# Nanobody variants against Ferroplasma ribonuclease P protein component 1

Target, ribonuclease P protein component 1 from Ferroplasma: MNANEVYLMEFIGKNITVKNSHNIKNVGIKGKLIDETKNMMYIWNGSKICSIQKSGTIFGIEFNEGAHYDINGDAILIKPEDRTKEKRKIYKKLRGYESR

Starting nanobody, numbered sequentially along the chain: EVKLVESGGGLVQPGGSLRLSCAASGFTFSIASVAWYRQTPGKQRDLVADIFKNGRTDYGDSVKGRFTISRDNTKNTVYLQMNSLKPEDTAVYYCTALTPASSTSLLASDSWGQGTQVTVSS

Backbone model:
Amino acid sequence: MNANEVYLMEFIGKNITVKNSHNIKNVGIKGKLIDETKNMMYIWNGSKICSIQKSGTIFGIEFNEGAHYDINGDAILIKPEDRTKEKRKIYKKLRGYESR
Amino acid sequence: EVKLVESGGGLVQPGGSLRLSCAASGFTFSIASVAWYRQTPGKQRDLVADIFKNGRTDYGDSVKGRFTISRDNTKNTVYLQMNSLKPEDTAVYYCTALTPASSTSLLASDSWGQGTQVTVSS
């Protein structure tokens, strides 16, 4: 699977790690993604639901078969149900990040 | 220019040890989380170990207990100590730096080094 195509996938139910964040208290939070909105990821860490802003956050997401992808949360400030429709916006942001 | 240089790879016998280094420049090291990945031909890159900017670590299941990741912020360097090496650890090892947004958060793809080869065979 192309790394950019991962941005269009369903993340609910996947193991997810906050790899980095502007909010240092969030760094290292790990668990199962139980819900997602335009701006937020909700991660069950085994004891509580952690509410994590997508903006300014890098997520590591583990898929079946052990595939691991690092996702820039700034590229997915979109409702999850709209990501396929908005794929051009996502890919444009990713190209902008790559050119820096 | 963001730059990551892996080193320390080589040929070792099963059961041997290697210490990989990832030297970083061109960005503020103290705000980066660093990950080691490895890749064998025909497979996707596997996560080997994370060390986050707050010092916490995480390991892939296949290396837990055998590998140790550490960082030295005074040298802008991350290390991967690999003990009890097995033939299945043979791969090219890459480090990457992950920062939120802006010019260095890329973009995991822009933070990849060229890698260092580790070969474990008798």

All structures and binding outcomes here were predicted, and none was measured.

## Step 1: Arg56→Trp + Asp110→His

This pair made a far poorer predicted binder than the start, which remained the incumbent. Arg56 in CDR2 had only grazed target Val27 and Gly28, as Asp110 in CDR3 had target Glu98. The variant could not be placed reliably, and such light contacts do not explain why.

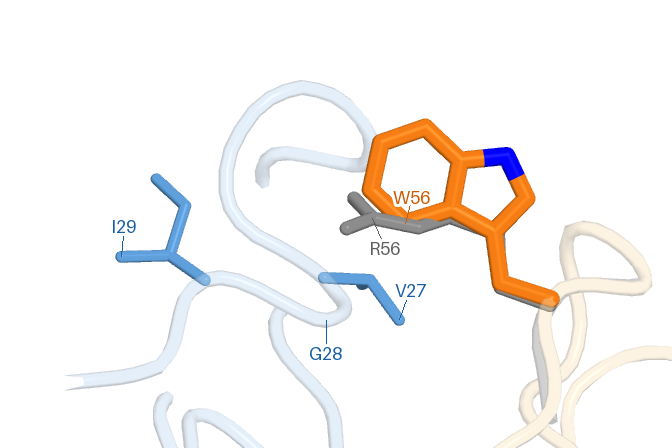
Arg56→Trp beside target Val27, Gly28 and Ile29, with the old side chain gray, the new one orange and target residues blue. Here and below, any dashes link polar atoms that lie close in one sampled model; the text goes by what most predictions agree on, which may be fewer bonds.

## Step 2: Lys53→His + Pro100→Gln

Predicted affinity fell. In CDR2, His53 kept lysine's hydrogen bond to target Asn20 and contact with Ile24, but lost the bond to the Ser21 backbone, perhaps through shorter reach. In CDR3, Gln100 added hydrogen bonds to target Ser21 and His22 but gave up proline's packing against Asn20. Framework Tyr37 and Gln44 also lost bonds.

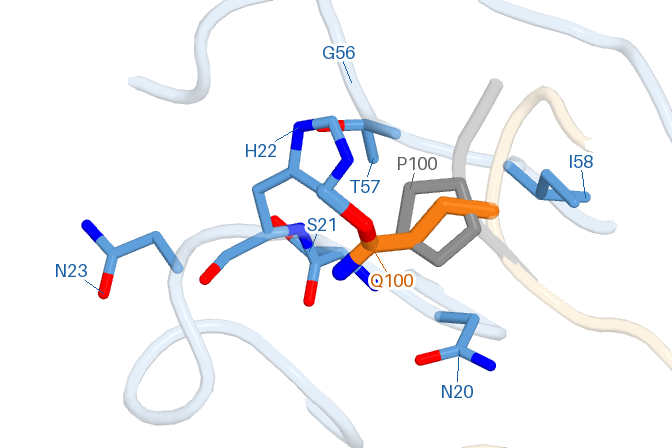
Pro100→Gln near target Asn20, Ser21 and His22.

## Step 3: Leu98→Lys + Ser103→Trp

This CDR3 variant was predicted to bind more weakly than the start. Lys98 gained a salt bridge to target Asp70 but lost leucine's contact with target Lys19, and binder Tyr37 lost its bonds to both. A positive charge here may sit poorly beside that lysine. Neither side chain at 103 engaged the target consistently.

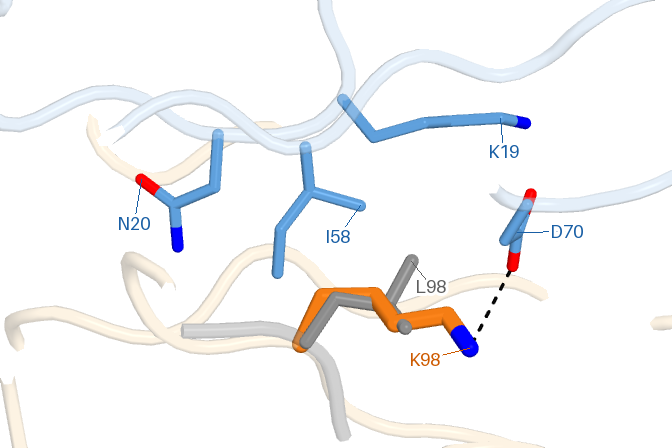
Leu98→Lys with target Lys19, Asn20, Ile58 and Asp70.

## Step 4: Ser33→Thr + Ser103→Ala

The result was a better predicted binder and became the incumbent. Thr33 in CDR1 preserved serine's hydrogen bond to the target Lys19 backbone and its contact with Asn20, while adding packing against Lys19, plausibly through the extra methyl group. Ala103 brushed target Tyr97. Either replacement could have contributed.

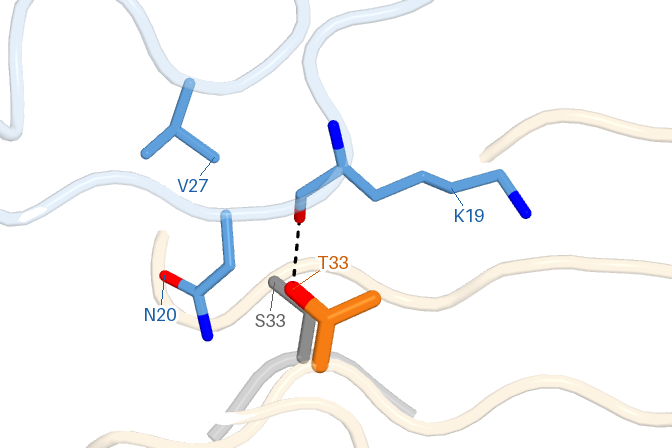
Ser33→Thr beside target Lys19, Asn20 and Val27.

## Step 5: Ile31→Ser + Thr33→His

By the model, this design was less likely to bind than the incumbent. Both CDR1 positions kept their contacts, including the bond from residue 31's backbone to target Asn20. However, binder Tyr37 and Asp50 lost contacts with target Lys19, suggesting that the larger histidine disturbed its surroundings.

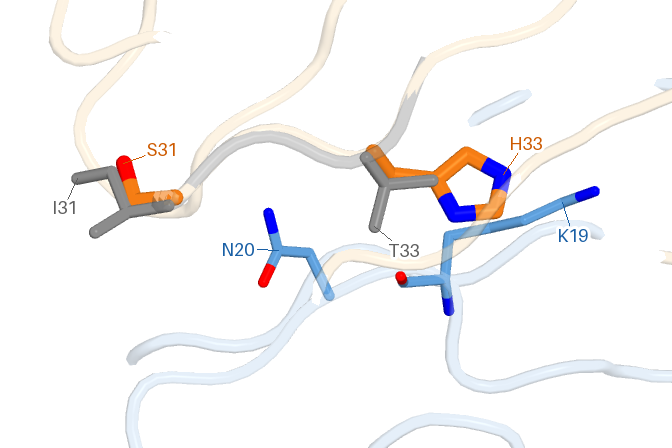
Thr33→His + Ile31→Ser with target Lys19 and Asn20.

## Step 6: Thr33→Val + Lys53→Ile

Predicted affinity fell sharply, and no dependable complex emerged. Thr33 and Lys53 had hydrogen-bonded to the target backbone at Lys19 and Ser21, respectively. Hydrocarbon side chains cannot make those bonds, which may account for the loss.

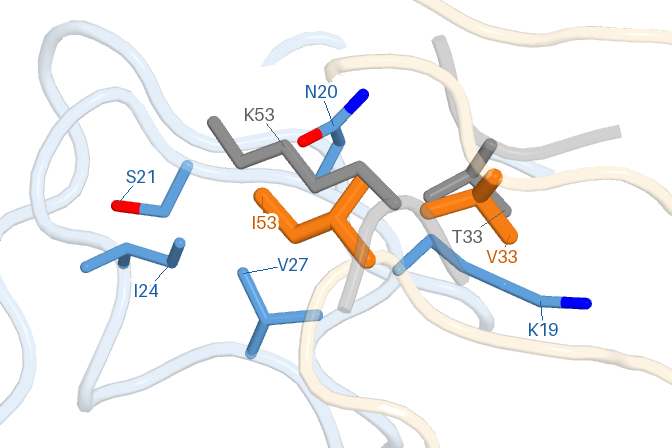
Lys53→Ile + Thr33→Val near target Lys19, Asn20, Ser21 and Ile24.

## Step 7: Lys53→Arg + Ala101→Pro

This variant was predicted to bind more tightly, and both replacements were carried forward. Arg53 kept the bond to the target Ser21 backbone and lay against Ile24 and Val27, though it left Asn20. In CDR3, Ala101 had only skimmed target His22 and Asp74. Pro101 bonded to that histidine through its backbone and nestled against target Gly56, Thr57, Ile58, Asn72, Asp74 and Tyr97. Its ring may fill this patch while stiffening the loop, but its effect was not separated from arginine's.

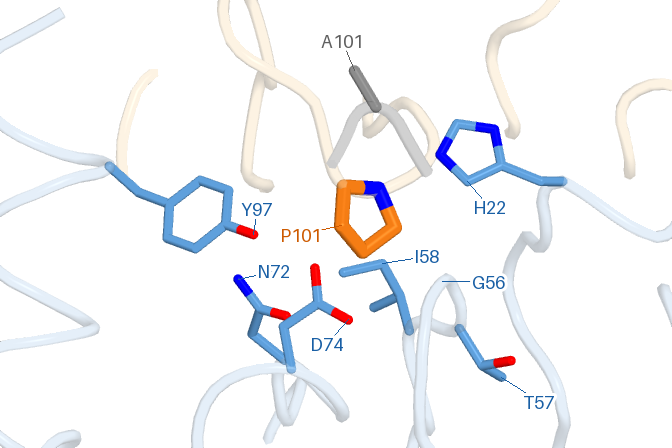
Ala101→Pro among target His22, Gly56, Thr57, Ile58, Asn72, Asp74 and Tyr97.

## Step 8: Thr33→Pro + Pro101→Leu

The pair gave a much poorer predicted binder. Pro33, which has no hydrogen-bond donor, lost the bond to target Lys19. Leu101 left proline's broad patch and met only target Arg100. The nanobody shifted, and its Leu98 lost hold of target Asn20 and Ile58.

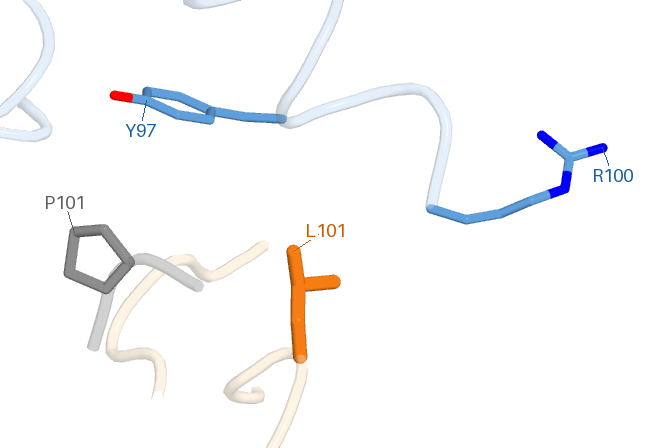
Pro101→Leu with target Tyr97 and Arg100, the old binder superimposed on the new pose.

## Step 9: Thr33→Asn + Pro100→Gln

Binding became far less likely by the model, which found no convincing arrangement. Thr33 had bonded to target Lys19, and Pro100 had rested against target Asn20, Ser21 and His22. Gln100 also featured in the setback of step 2, hinting that the rigid ring matters, although it was never replaced alone.

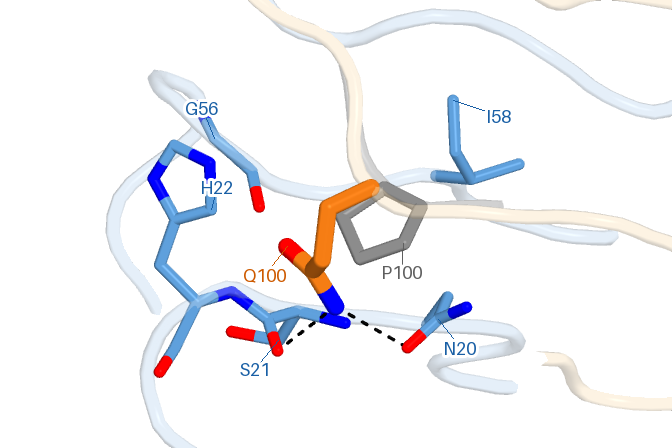
Pro100→Gln beside target Asn20, Ser21, His22 and Ile58.

## Step 10: Arg53→Phe + Ser102→Met

Predicted affinity dropped below the incumbent's. Phe53 still covered target Ile24 and Val27 but could not reproduce arginine's bond to the Ser21 backbone, so hydrophobic contact alone may be insufficient. Met102 in CDR3 lost serine's faint contacts with target His22 and Tyr97. The binder also moved, and its Asn54 lost contacts with target Ile24 and Val27.

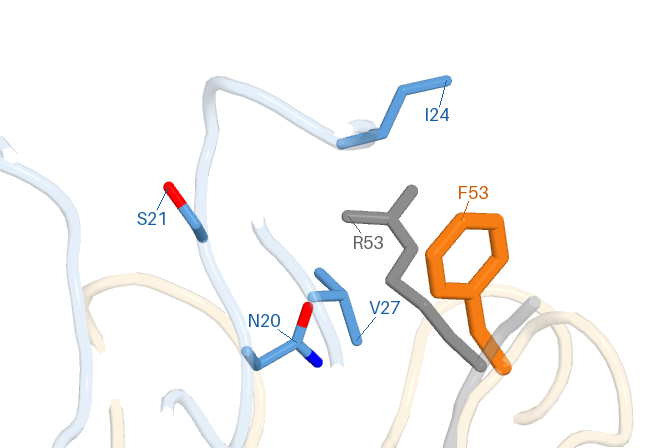
Arg53→Phe with target Asn20, Ser21, Ile24 and Val27.

## Step 11: Ile31→Thr + Thr99→Leu

Predicted affinity was essentially unchanged, and the incumbent stayed. Residue 31 still bonded to target Asn20 through its backbone, which needs no particular side chain. Leu99 in CDR3, like threonine, only grazed target Asn20 and Ile58. Both positions appeared tolerant.

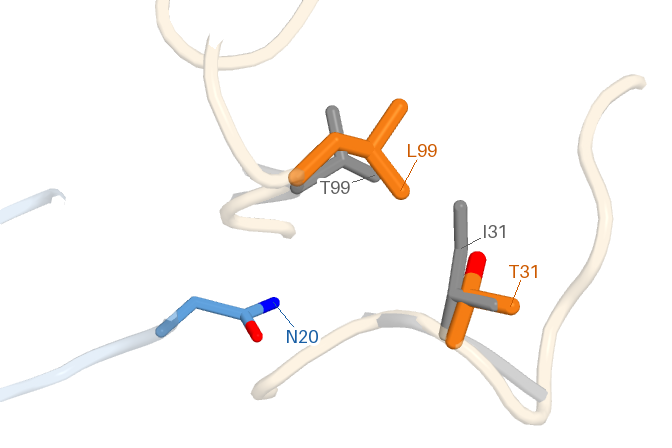
Ile31→Thr + Thr99→Leu near target Asn20.

## Step 12: Thr99→Tyr + Asp110→Arg

Predicted affinity rose, making this the incumbent. Asp110 had lacked a stable partner, whereas Arg110 formed a salt bridge with target Asp70, despite approaching the like charge of target Lys19. Tyr99 stayed as peripheral as threonine. The salt bridge is the likelier explanation, but no variant isolated it.

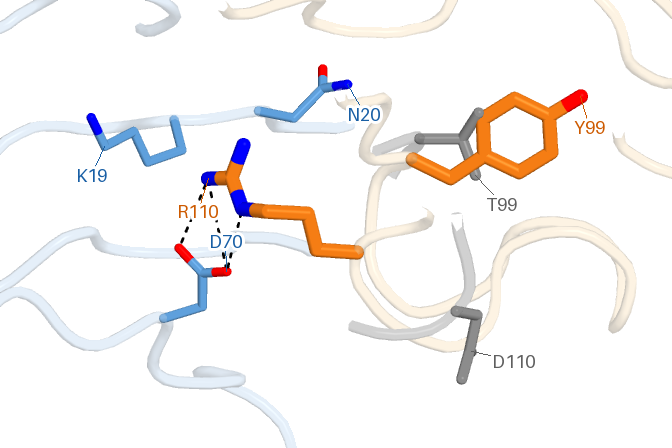
Asp110→Arg + Thr99→Tyr with target Lys19, Asn20 and Asp70, the old binder superimposed on the new pose.

## Step 13: Leu98→Trp + Arg110→Tyr

This design was predicted to bind far more weakly. Trp98 retained leucine's contacts and added a hydrogen bond to target Asp70, but Tyr110 lost the salt bridge and found no lasting partner. Binder Pro101 also withdrew from target Asn72 and Asp74. The missing charge, a loop displaced by the bulky indole, or both could be responsible.

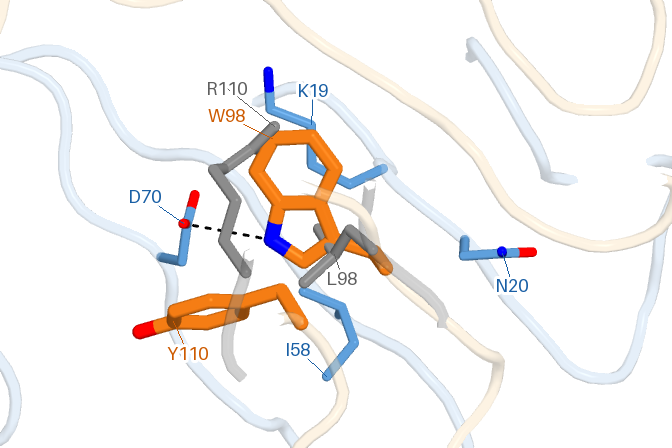
Leu98→Trp + Arg110→Tyr among target Lys19, Asn20, Ile58 and Asp70.

## Step 14: Phe52→Ile + Tyr99→Arg

A far poorer predicted binder resulted, with no trustworthy placement on the target. Phe52 in CDR2 had spanned target Thr17, Lys19, Val27 and Gly28, a surface that smaller, branched isoleucine may not cover. Position 99 had accepted several neutral side chains, but a cost from arginine's charge could not be excluded.

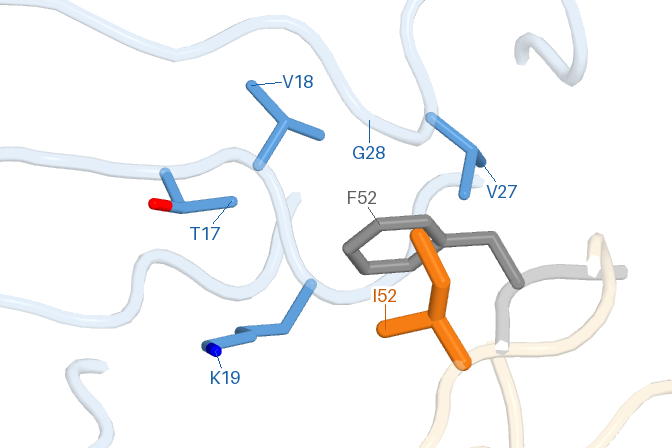
Phe52→Ile beside target Thr17, Lys19, Val27 and Gly28.

## Step 15: Arg53→Tyr + Asp58→Tyr

Predicted affinity fell steeply. Tyr53 stayed against target Ile24 and Val27, but its hydrogen bond went to the backbone of Ile24 instead of Ser21. In CDR2, Tyr58 traded aspartate's salt bridge with target Lys30 for a bond to the Gly28 backbone. Binder Pro101 also lost part of its patch. The new bonds apparently did not make up for these losses.

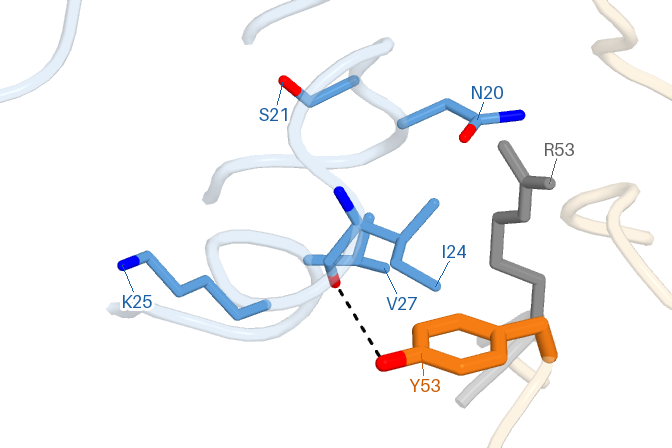
Arg53→Tyr near target Asn20, Ser21, Ile24 and Val27.

## Step 16: Leu98→Gln + Ser105→Arg

The model rated this variant much less likely to bind than the incumbent. Polar Gln98 kept its contacts with target Asn20 and Ile58 but lost leucine's packing against Lys19. In CDR3, Arg105 bonded to the target backbone at Glu98, where serine had used Arg100. These modest changes do not fully explain so large a drop.

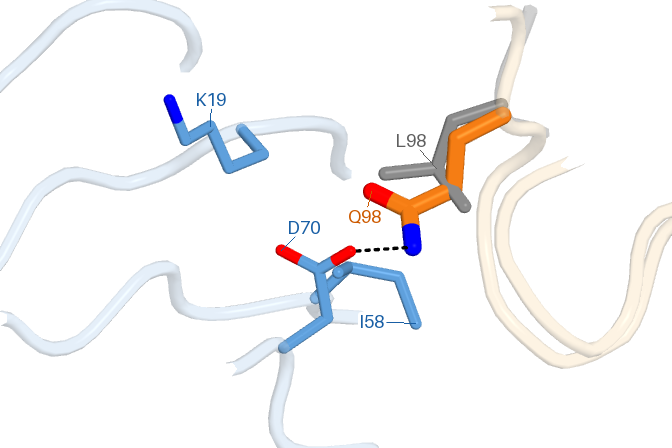
Leu98→Gln with target Lys19, Ile58 and Asp70.

## The final design

The step 12 design ranked highest and was a far better predicted binder than the start. It carried Ser33→Thr + Lys53→Arg + Thr99→Tyr + Ala101→Pro + Ser103→Ala + Asp110→Arg, and its interface was modelled with confidence.

Final sequence: EVKLVESGGGLVQPGGSLRLSCAASGFTFSIATVAWYRQTPGKQRDLVADIFRNGRTDYGDSVKGRFTISRDNTKNTVYLQMNSLKPEDTAVYYCTALYPPSATSLLASRSWGQGTQVTVSS

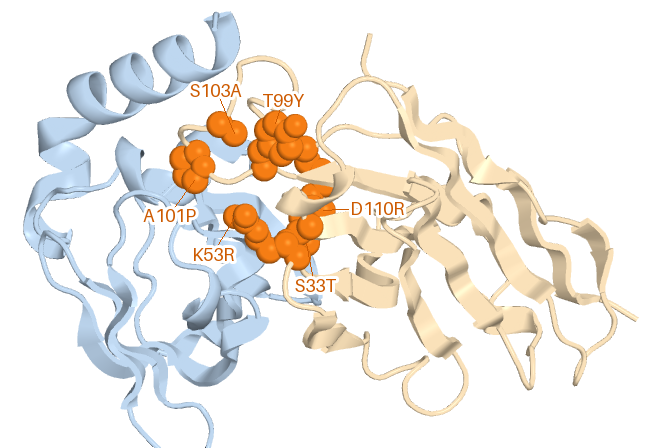
The final complex, with the target pale blue, the binder pale orange and side chains that differ from the start as orange spheres.

## What the predictions favor

Because replacements came in pairs, preferences at single positions are inferences. In CDR1 and CDR2, the predictions favor a small hydrogen-bond donor, Thr33, against target Lys19 and a long one, Arg53, reaching target Ser21. They also favor aromatic Phe52, with acidic Asp50 and Asp58 facing target Lys19 and Lys30.

In CDR3, they favor aliphatic Leu98 between target Lys19 and Ile58, compact prolines at 100 and 101, and positive Arg110 opposite target Asp70. Binder positions 31 and 99 appear freer to vary.

The changes to avoid are removing the donors at 33 and 53, enlarging residue 33, putting polar or bulky groups at 98, replacing Phe52 or either proline, and exchanging salt bridges for aromatic side chains.